# An antibody Fv against a RelE/StbE toxin

The starting design is an antibody Fv set against a largely helical face of a Bacteroidota mRNA interferase, a type II toxin-antitoxin toxin of the RelE/StbE family. All structures and binding changes here are computed predictions, not observations.

Target: MGKYKLTFSSKFKKDFKKHQYNPKEVSALMDILGLLTDGGAQAIPDKFKAHKLLGNYKGLWECHVLPDLLLIWDQEDVPFKEIHLIRLGTHSQLFY

Starting design: VH: QVQLQQPGAELVKPGASVKLSCKASGYTFDDSYMHWVKQRPGRGLEWIGRIDDDDGETKYNEKFKSKATLTVDKPSSTAYMQLSSLTSEDSAVYYCARKAFLTFGFLDYWGQGTTVTVSS VL: QAVVTQESALTTSPGETVTLTCRSSTGAVTEDHFPNWVQEKPDHLFTGLIGGTSKRMPGVPARFSGSLIGNKAALTITGAQTEDEAIYFCALRYKETWVFGGGTKLTVL

Structure prediction before any mutation:
Amino acid sequence: MGKYKLTFSSKFKKDFKKHQYNPKEVSALMDILGLLTDGGAQAIPDKFKAHKLLGNYKGLWECHVLPDLLLIWDQEDVPFKEIHLIRLGTHSQLFY
Amino acid sequence: QVQLQQPGAELVKPGASVKLSCKASGYTFDDSYMHWVKQRPGRGLEWIGRIDDDDGETKYNEKFKSKATLTVDKPSSTAYMQLSSLTSEDSAVYYCARKAFLTFGFLDYWGQGTTVTVSS
Amino acid sequence: QAVVTQESALTTSPGETVTLTCRSSTGAVTEDHFPNWVQEKPDHLFTGLIGGTSKRMPGVPARFSGSLIGNKAALTITGAQTEDEAIYFCALRYKETWVFGGGTKLTVL
């Protein structure tokens, strides 16, 4: 039961800056990041629809922070528990 | 563990410039903004502006746009504010304060402030 | 330019509940203003308390709470303690800029 170390990419920083002044989105995101820190993808309740992606993001995880606000991350359990935040945005922003 | 270290005092002459430093430690410097705040007795706090500690992008209070210039030096984890054309109205305590990107808070950690005295 | 207004001074006693308010000259304070509360203690010791209206910063005692009441942001101290004697500033966001209130000096007797 070790906690995950969170880091984030330059692209995630840019994505987040578009949302940083939306209180509902920031609150929802912080709740998800707390769960990820505590237990990774398996700590995410089913209602957030955490799953692995295919295509351009193959092998990465996604969940719905809000119905149209998606978080994409990479998760490694070996040699250390790490989560690297990749993208944040609407389905059209991330997949269009 | 998060610390923002500022010099205690600067004595300067009217018309001169001064460059105030703010050395950060205990966190990832370029995952935050550095904000600068002016305090004069009886006048509360005034927000001067902020700088993105990663890419150097700035935003200023319009009142301070011609007075203050914000910069960062990432290798030393140090933010700077230069105040130009000093007058007695610039005599104040100046704080740096951190806003981390992924927090609800605005300014969670503050420097102890640098007292700038502009004397004729 | 927006002006943010706070009570200049309030007095309370240990164990009492006190509420400080923060008003915007532009209209009702909303969550989009990202209301923040900062405590100043002697020797220019500033500590962030509340961000995003109601979220306590790590390590901030549970007696501090933030809310929106009517058209204002509010900081409530439930069960005030003598060490809570301080100056309390609110800050409101206006797009990408910030405005501080004048500060409320809280005395705990």

Numbering is sequential along each chain. Binder residues are marked heavy or light; the rest are the target's.

From CDR-H3, heavy F101 and L102 cover an aromatic patch formed by F8, F12 and F16, while heavy F104 rests on V26, S27 and M30. Heavy D31, D52 and D54 pair with the lysines K13 and K17. The light chain meets the loop from Y21 to P23. Each variant derives from, and is compared with, the template, the best design so far.

## Heavy D to Q at position 30; light F to Y at 34, R to N at 93

Heavy D30 hydrogen-bonds to K13 through the backbone, light F34 spans Y21 to P23, and light R93 touches Y21. The predicted verdict is worsened binding. Light Y34 keeps only P23, so reduced loop coverage may contribute.

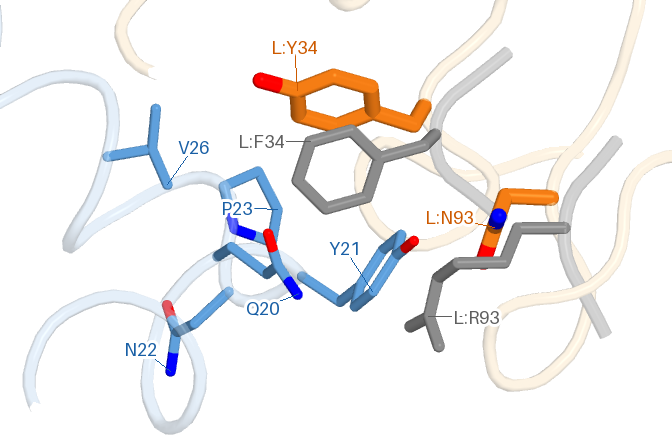
Light F to Y at 34 and R to N at 93 near Y21 and P23, with old side chains gray, new ones orange and target residues blue. Throughout, dashed lines are the polar contacts of just the one model drawn; some don't hold up in repeat predictions, and the text doesn't count them.

## Heavy D to R at position 31, Y to F at 33, L to R at 102

Heavy D31 pairs with K13, heavy Y33 hydrogen-bonds to Q20, and heavy L102 covers the aromatic patch. This variant is predicted to bind far less avidly than the template. Its pose is unreliable, but arginines plausibly suit neither a neighboring lysine nor a nonpolar surface.

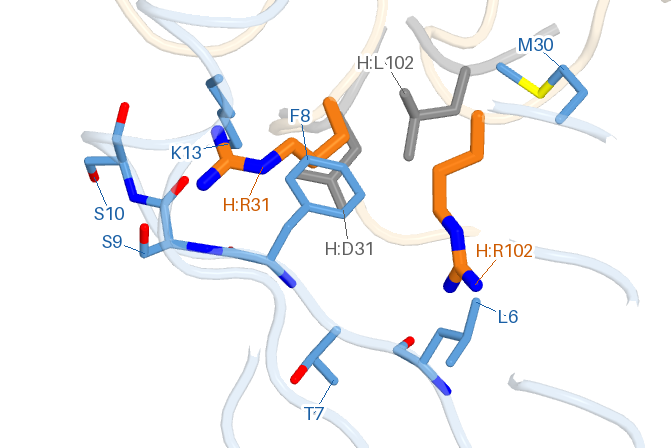
Heavy L to R at 102 and D to R at 31, laid onto the template's pose near F8 and K13.

## Heavy F to L at position 101, F to Y at 104, G to P at 105

Heavy F101 touches F8, K13, F16 and K17, heavy F104 lies on V26, S27 and M30, and heavy G105 has no lasting partner. Predicted affinity classes as improved, making this the template. Those contacts persist, and heavy P105 adds Y21. Proline may also stiffen the loop, though no swap is isolated.

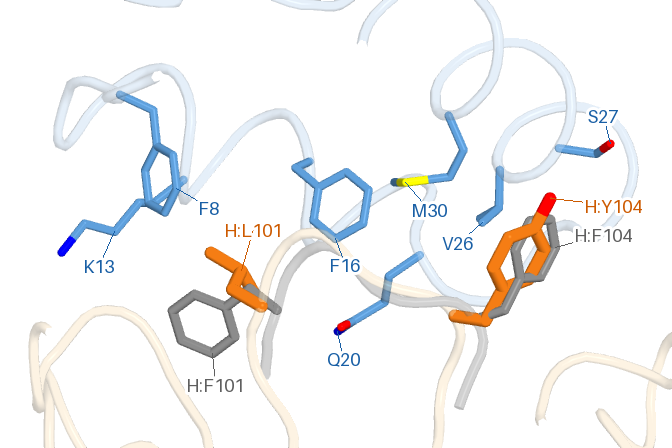
Heavy F to L at 101 and F to Y at 104 near F16 and S27.

## Heavy D to I at position 54, P to R at 105; light F to Y at 34

Heavy D54 pairs with K13, while heavy P105 and light F34 share Y21. The variant behaves in the model as a severely compromised binder. Heavy I54 merely touches K13 and heavy R105 leaves Y21, suggesting costs in both charge pairing and packing.

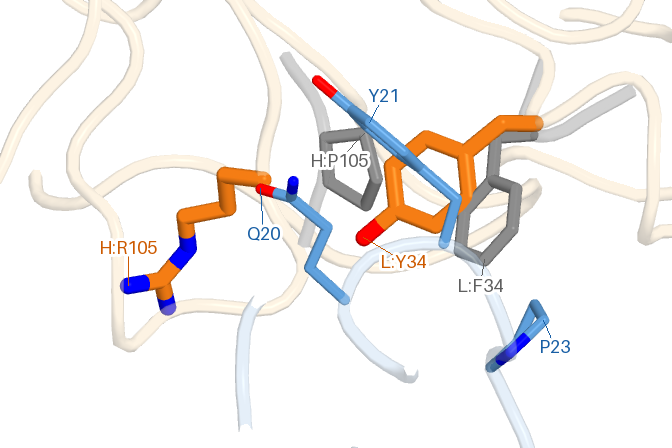
Light F to Y at 34 and heavy P to R at 105 near Y21 and P23, with the template laid onto the new pose.

## Heavy L to K at position 101, L to F at 102; light R to Y at 93

Both leucines occupy the aromatic patch, and light R93 meets Y21. The prediction is a large loss in affinity. The new rings stay engaged, but heavy K101 loses its hold, perhaps because its charge sits poorly beside K13 and K17.

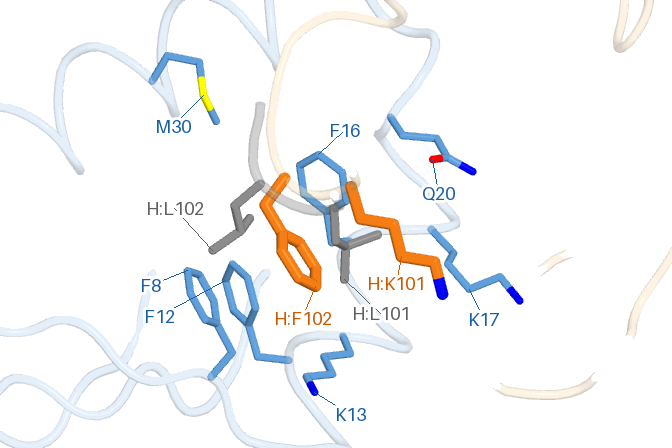
Heavy L to K at 101 and L to F at 102 near F8, F16 and K17.

## Heavy F to S at position 106; light R to L at 93

Heavy F106 makes no lasting contact, and light R93 leans on Y21. The computed verdict is improved binding, and both swaps enter the template. Light L93 keeps Y21, joined by light E96. Leucine may suit the ring while removing positive charge near a lysine-rich face, although the serine could also matter.

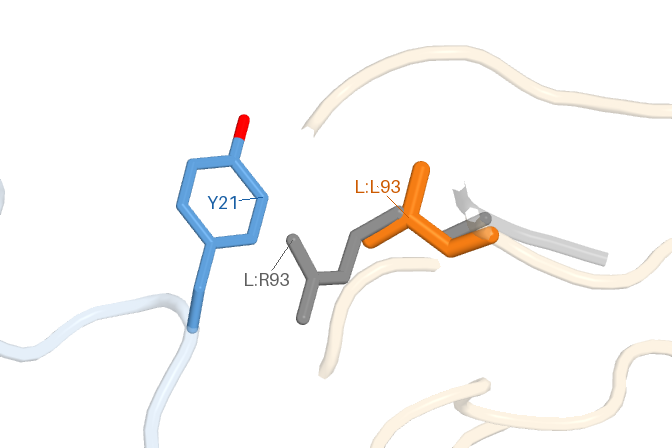
Light R to L at 93 beside Y21.

## Heavy D to I at position 31, Y to P at 104

Heavy D31 touches F8 and pairs with K13; heavy Y104 covers V26, S27 and M30. This variant is expected to bind far less tightly. The salt bridge disappears, heavy P104 reaches only V26, and heavy L101 slips off K13, F16 and K17, apparently loosening the grip on both helices.

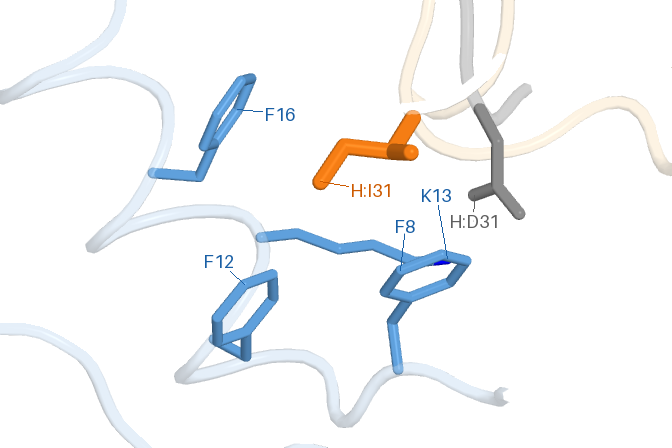
Heavy D to I at 31 near F8 and K13.

## Heavy L to F at position 102, Y to R at 104; light F to Y at 34

Heavy L102 extends from the aromatic patch to M30 and L33, heavy Y104 covers V26, S27 and M30, and light F34 touches Y21 and P23. Modelled affinity is severely compromised. Heavy F102 loses M30 and L33, heavy R104 only hydrogen-bonds to S27, and light Y34 loses Y21. Diminished nonpolar packing is a likely cause.

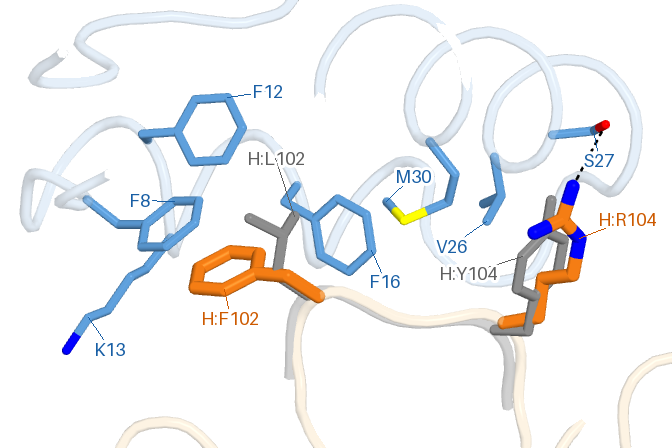
Heavy L to F at 102 and Y to R at 104 near F12, S27 and M30.

## Heavy L to I at position 101; light E to D at 31, F to T at 34

Heavy L101 touches K13, F16 and K17; light E31 and F34 share P23. The variant models as a weaker binder. Heavy I101 misses K17, light T34 disengages, and heavy P105 loses Y21. Threonine may be too short to cover the target loop.

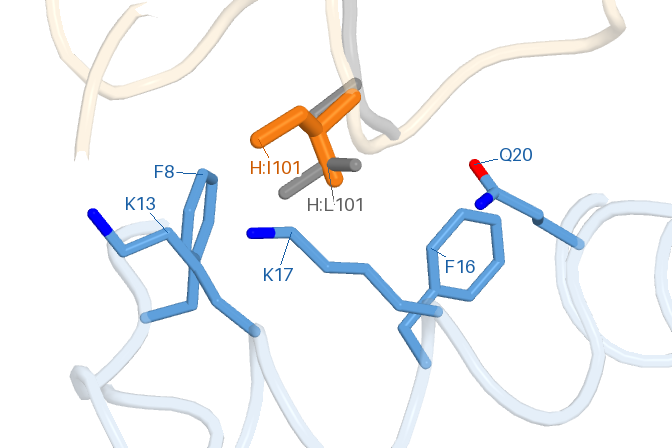
Heavy L to I at 101 near K13, F16 and K17.

## Heavy K to T at position 99; light D to M at 32

Heavy K99 grazes Q20, and light D32 touches P23. The calculation gives essentially no change in affinity, so the template stands. Heavy T99 has no partner and light M32 keeps P23, suggesting that neither original charge is essential.

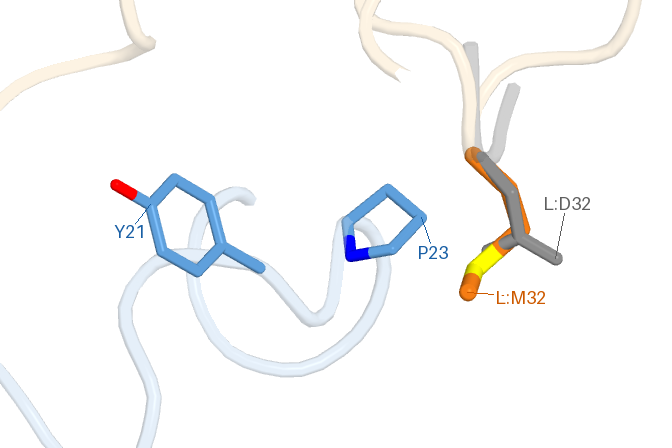
Light D to M at 32 near Y21 and P23.

## Heavy D to P at position 30, D to E at 52; light K to G at 55

Heavy D30 has its backbone bond to K13, heavy D52 pairs with K17, and light K55 has no stable partner. The predicted verdict is weaker binding. Both interactions survive, so the contacts do not explain the decline.

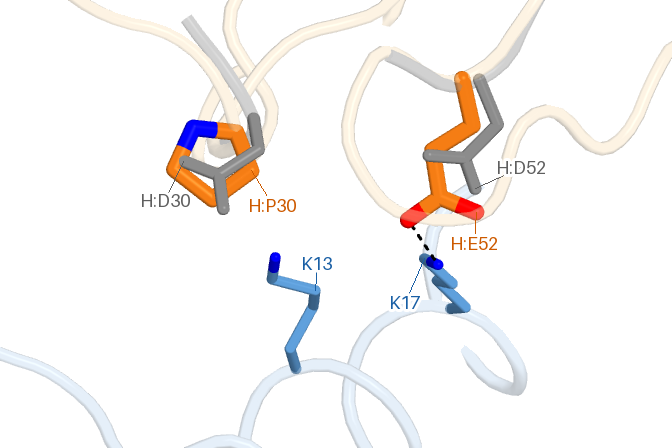
Heavy D to E at 52 and D to P at 30 near K13 and K17.

## Heavy D to S at position 52, Y to F at 104; light K to H at 55

Heavy D52 pairs with K17, heavy Y104 covers V26, S27 and M30, and light K55 is unengaged. This variant is predicted to bind less avidly than the template. Heavy F104 preserves the packing, but heavy S52 offers K17 only a hydrogen bond, and heavy D31 loses its salt bridge. New bridges from neighboring aspartates apparently fail to compensate.

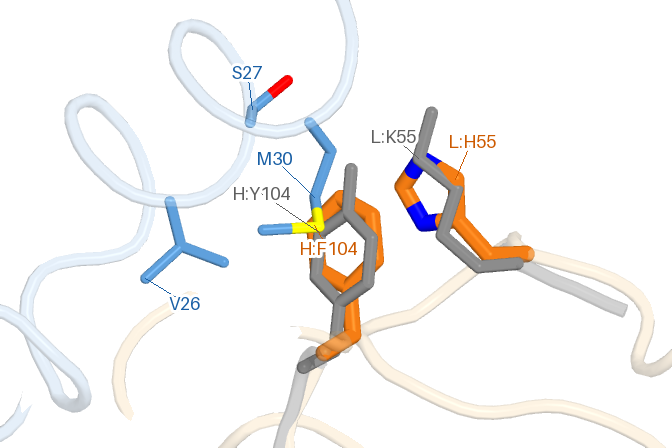
Heavy Y to F at 104 and light K to H at 55, with V26, S27 and M30.

## Heavy D to N at position 53, K to Q at 99; light T to Q at 97

Of these, only heavy K99 reaches the target, brushing Q20. Computed affinity classes as improved, and all three swaps join the template. Heavy Q99 hydrogen-bonds to Y21, a plausible benefit, though the other two may act indirectly.

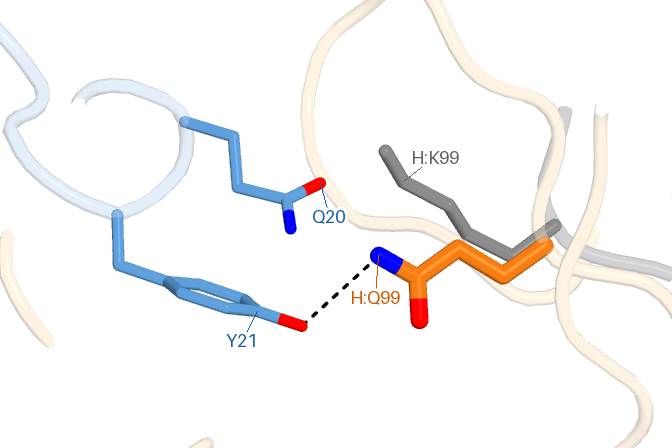
Heavy K to Q at 99 near Q20 and Y21.

## Heavy D to S at position 31, Y to W at 33

Heavy D31 engages F8 and K13, and heavy Y33 hydrogen-bonds to Q20. In the model, the variant behaves as a compromised binder. Heavy S31 scarcely reaches its partners, heavy W33 lies against K17 and Q20, and heavy Q99 switches from Y21 to Q20. The lost K13 salt bridge may outweigh the added packing.

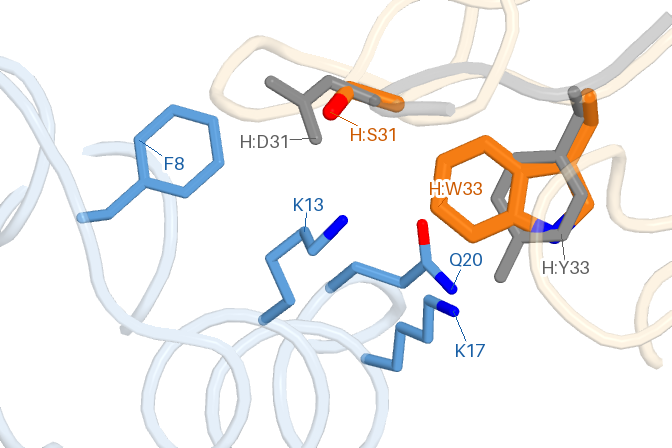
Heavy Y to W at 33 and D to S at 31 near K13 and Q20.

## Heavy Y to Q at position 33, D to F at 52; light D to F at 32

The outgoing residues meet Q20, K17 and P23, respectively. A large loss in affinity is predicted. Each replacement keeps its partner, but heavy F52 cannot form a salt bridge, heavy D54 turns from K13 to K17, and heavy Q99 loses its Y21 bond. This disturbed polar network may be responsible.

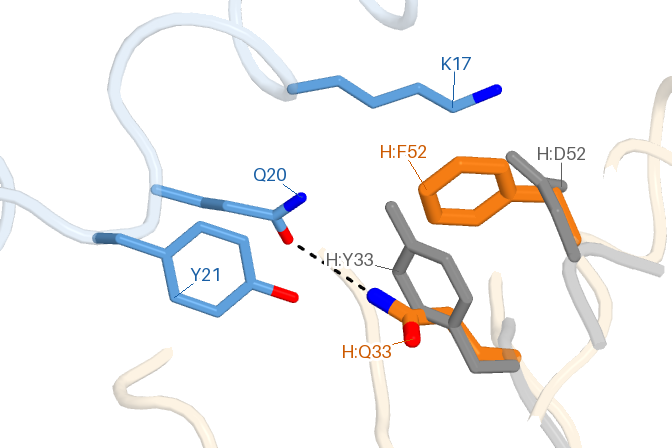
Heavy Y to Q at 33 and D to F at 52 near K17 and Q20.

## Heavy D to W at positions 52 and 54, L to W at 102

The aspartates pair with K17 and K13, and the leucine covers the aromatic patch. The modelled verdict is worsened binding. All three tryptophans find contacts, and heavy D55 and E57 take over K17, which may only partly repay the lost salt bridges.

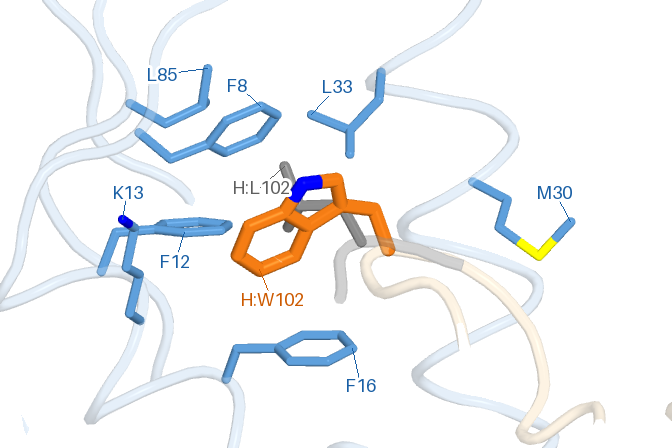
Heavy L to W at 102 near F8, F12 and F16.

## Heavy D to Y at position 30, D to W at 54, L to Y at 102

Heavy D30 grazes K13, heavy D54 pairs with it, and heavy L102 sits on the aromatic patch. This variant is expected to bind about as well as the template, which stays. Heavy Y102 keeps the patch, and all three replacements contact K13. A new bridge from heavy D52 to K13 may offset those lost at heavy 31 and 54.

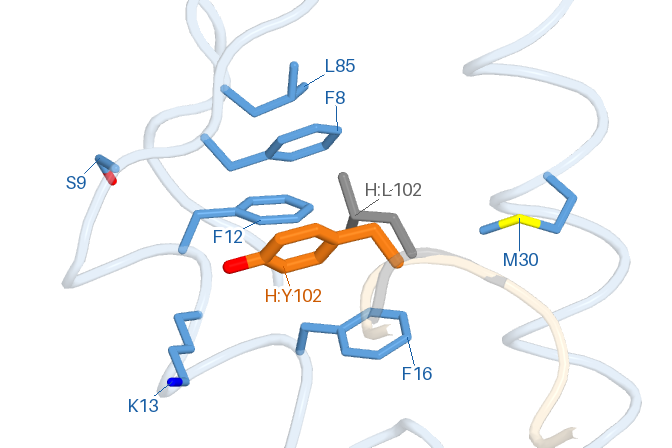
Heavy L to Y at 102 near F8, F12 and F16.

## Heavy D to G at position 31, L to F at 101; light F to Y at 34

Heavy D31 engages F8 and K13, heavy L101 touches K13, F16 and K17, and light F34 covers Y21 and P23. Predicted affinity is severely compromised. Both new rings retain those contacts, whereas heavy G31 loses K13 and only skims F8, the most visible candidate cause.

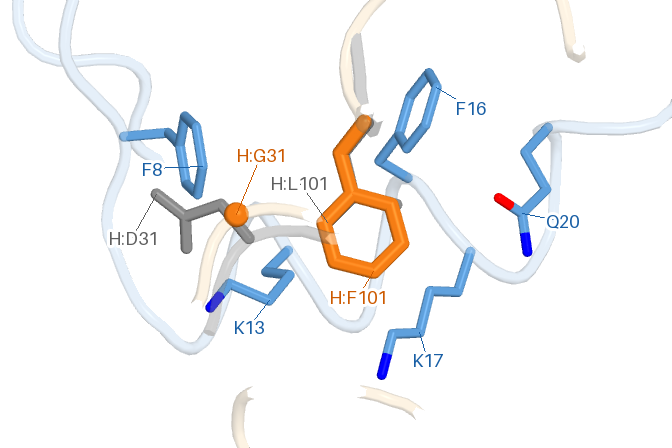
Heavy L to F at 101 and D to G at 31 near F8, K13 and F16.

## The resulting design and the target's preferences

The best design overall: VH: QVQLQQPGAELVKPGASVKLSCKASGYTFDDSYMHWVKQRPGRGLEWIGRIDNDDGETKYNEKFKSKATLTVDKPSSTAYMQLSSLTSEDSAVYYCARQALLTYPSLDYWGQGTTVTVSS VL: QAVVTQESALTTSPGETVTLTCRSSTGAVTEDHFPNWVQEKPDHLFTGLIGGTSKRMPGVPARFSGSLIGNKAALTITGAQTEDEAIYFCALLYKEQWVFGGGTKLTVL

It carries heavy N53, Q99, L101, Y104, P105 and S106 with light L93 and Q97. Its interface is confidently modelled, and its predicted binding is far better than the starting design's.

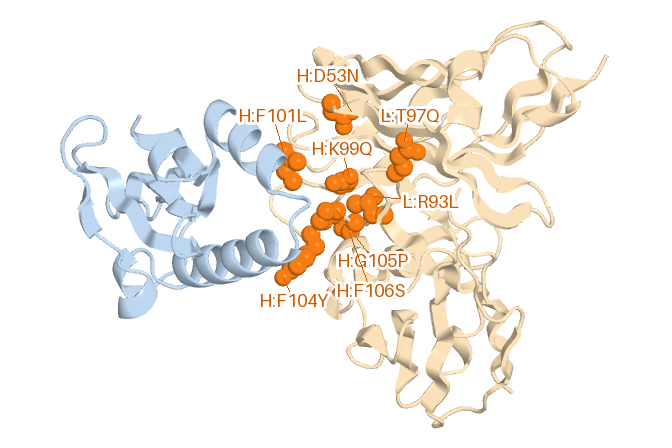
The final complex, with the target pale blue, the binder pale orange and changed side chains as orange spheres.

Because the swaps come in groups, single-position preferences are inferences. The predictions favor a hydrophobic center: leucines at heavy 101 and 102 on the aromatic patch, and a ring at heavy 104, where tyrosine also hydrogen-bonds to S27. At the rim, they favor aspartates at heavy 31, 52 and 54 facing K13 and K17. The target loop suits hydrogen bonds from heavy Y33 and Q99, with packing from heavy P105 and light F34 and L93.

Aromatics at heavy 54 and 102 are tolerated in one combination, without gain. The predictions argue against positive charge at heavy 101, 102, 104 or 105, and every variant that replaces heavy D31, heavy D52 or light F34 is predicted to bind more weakly.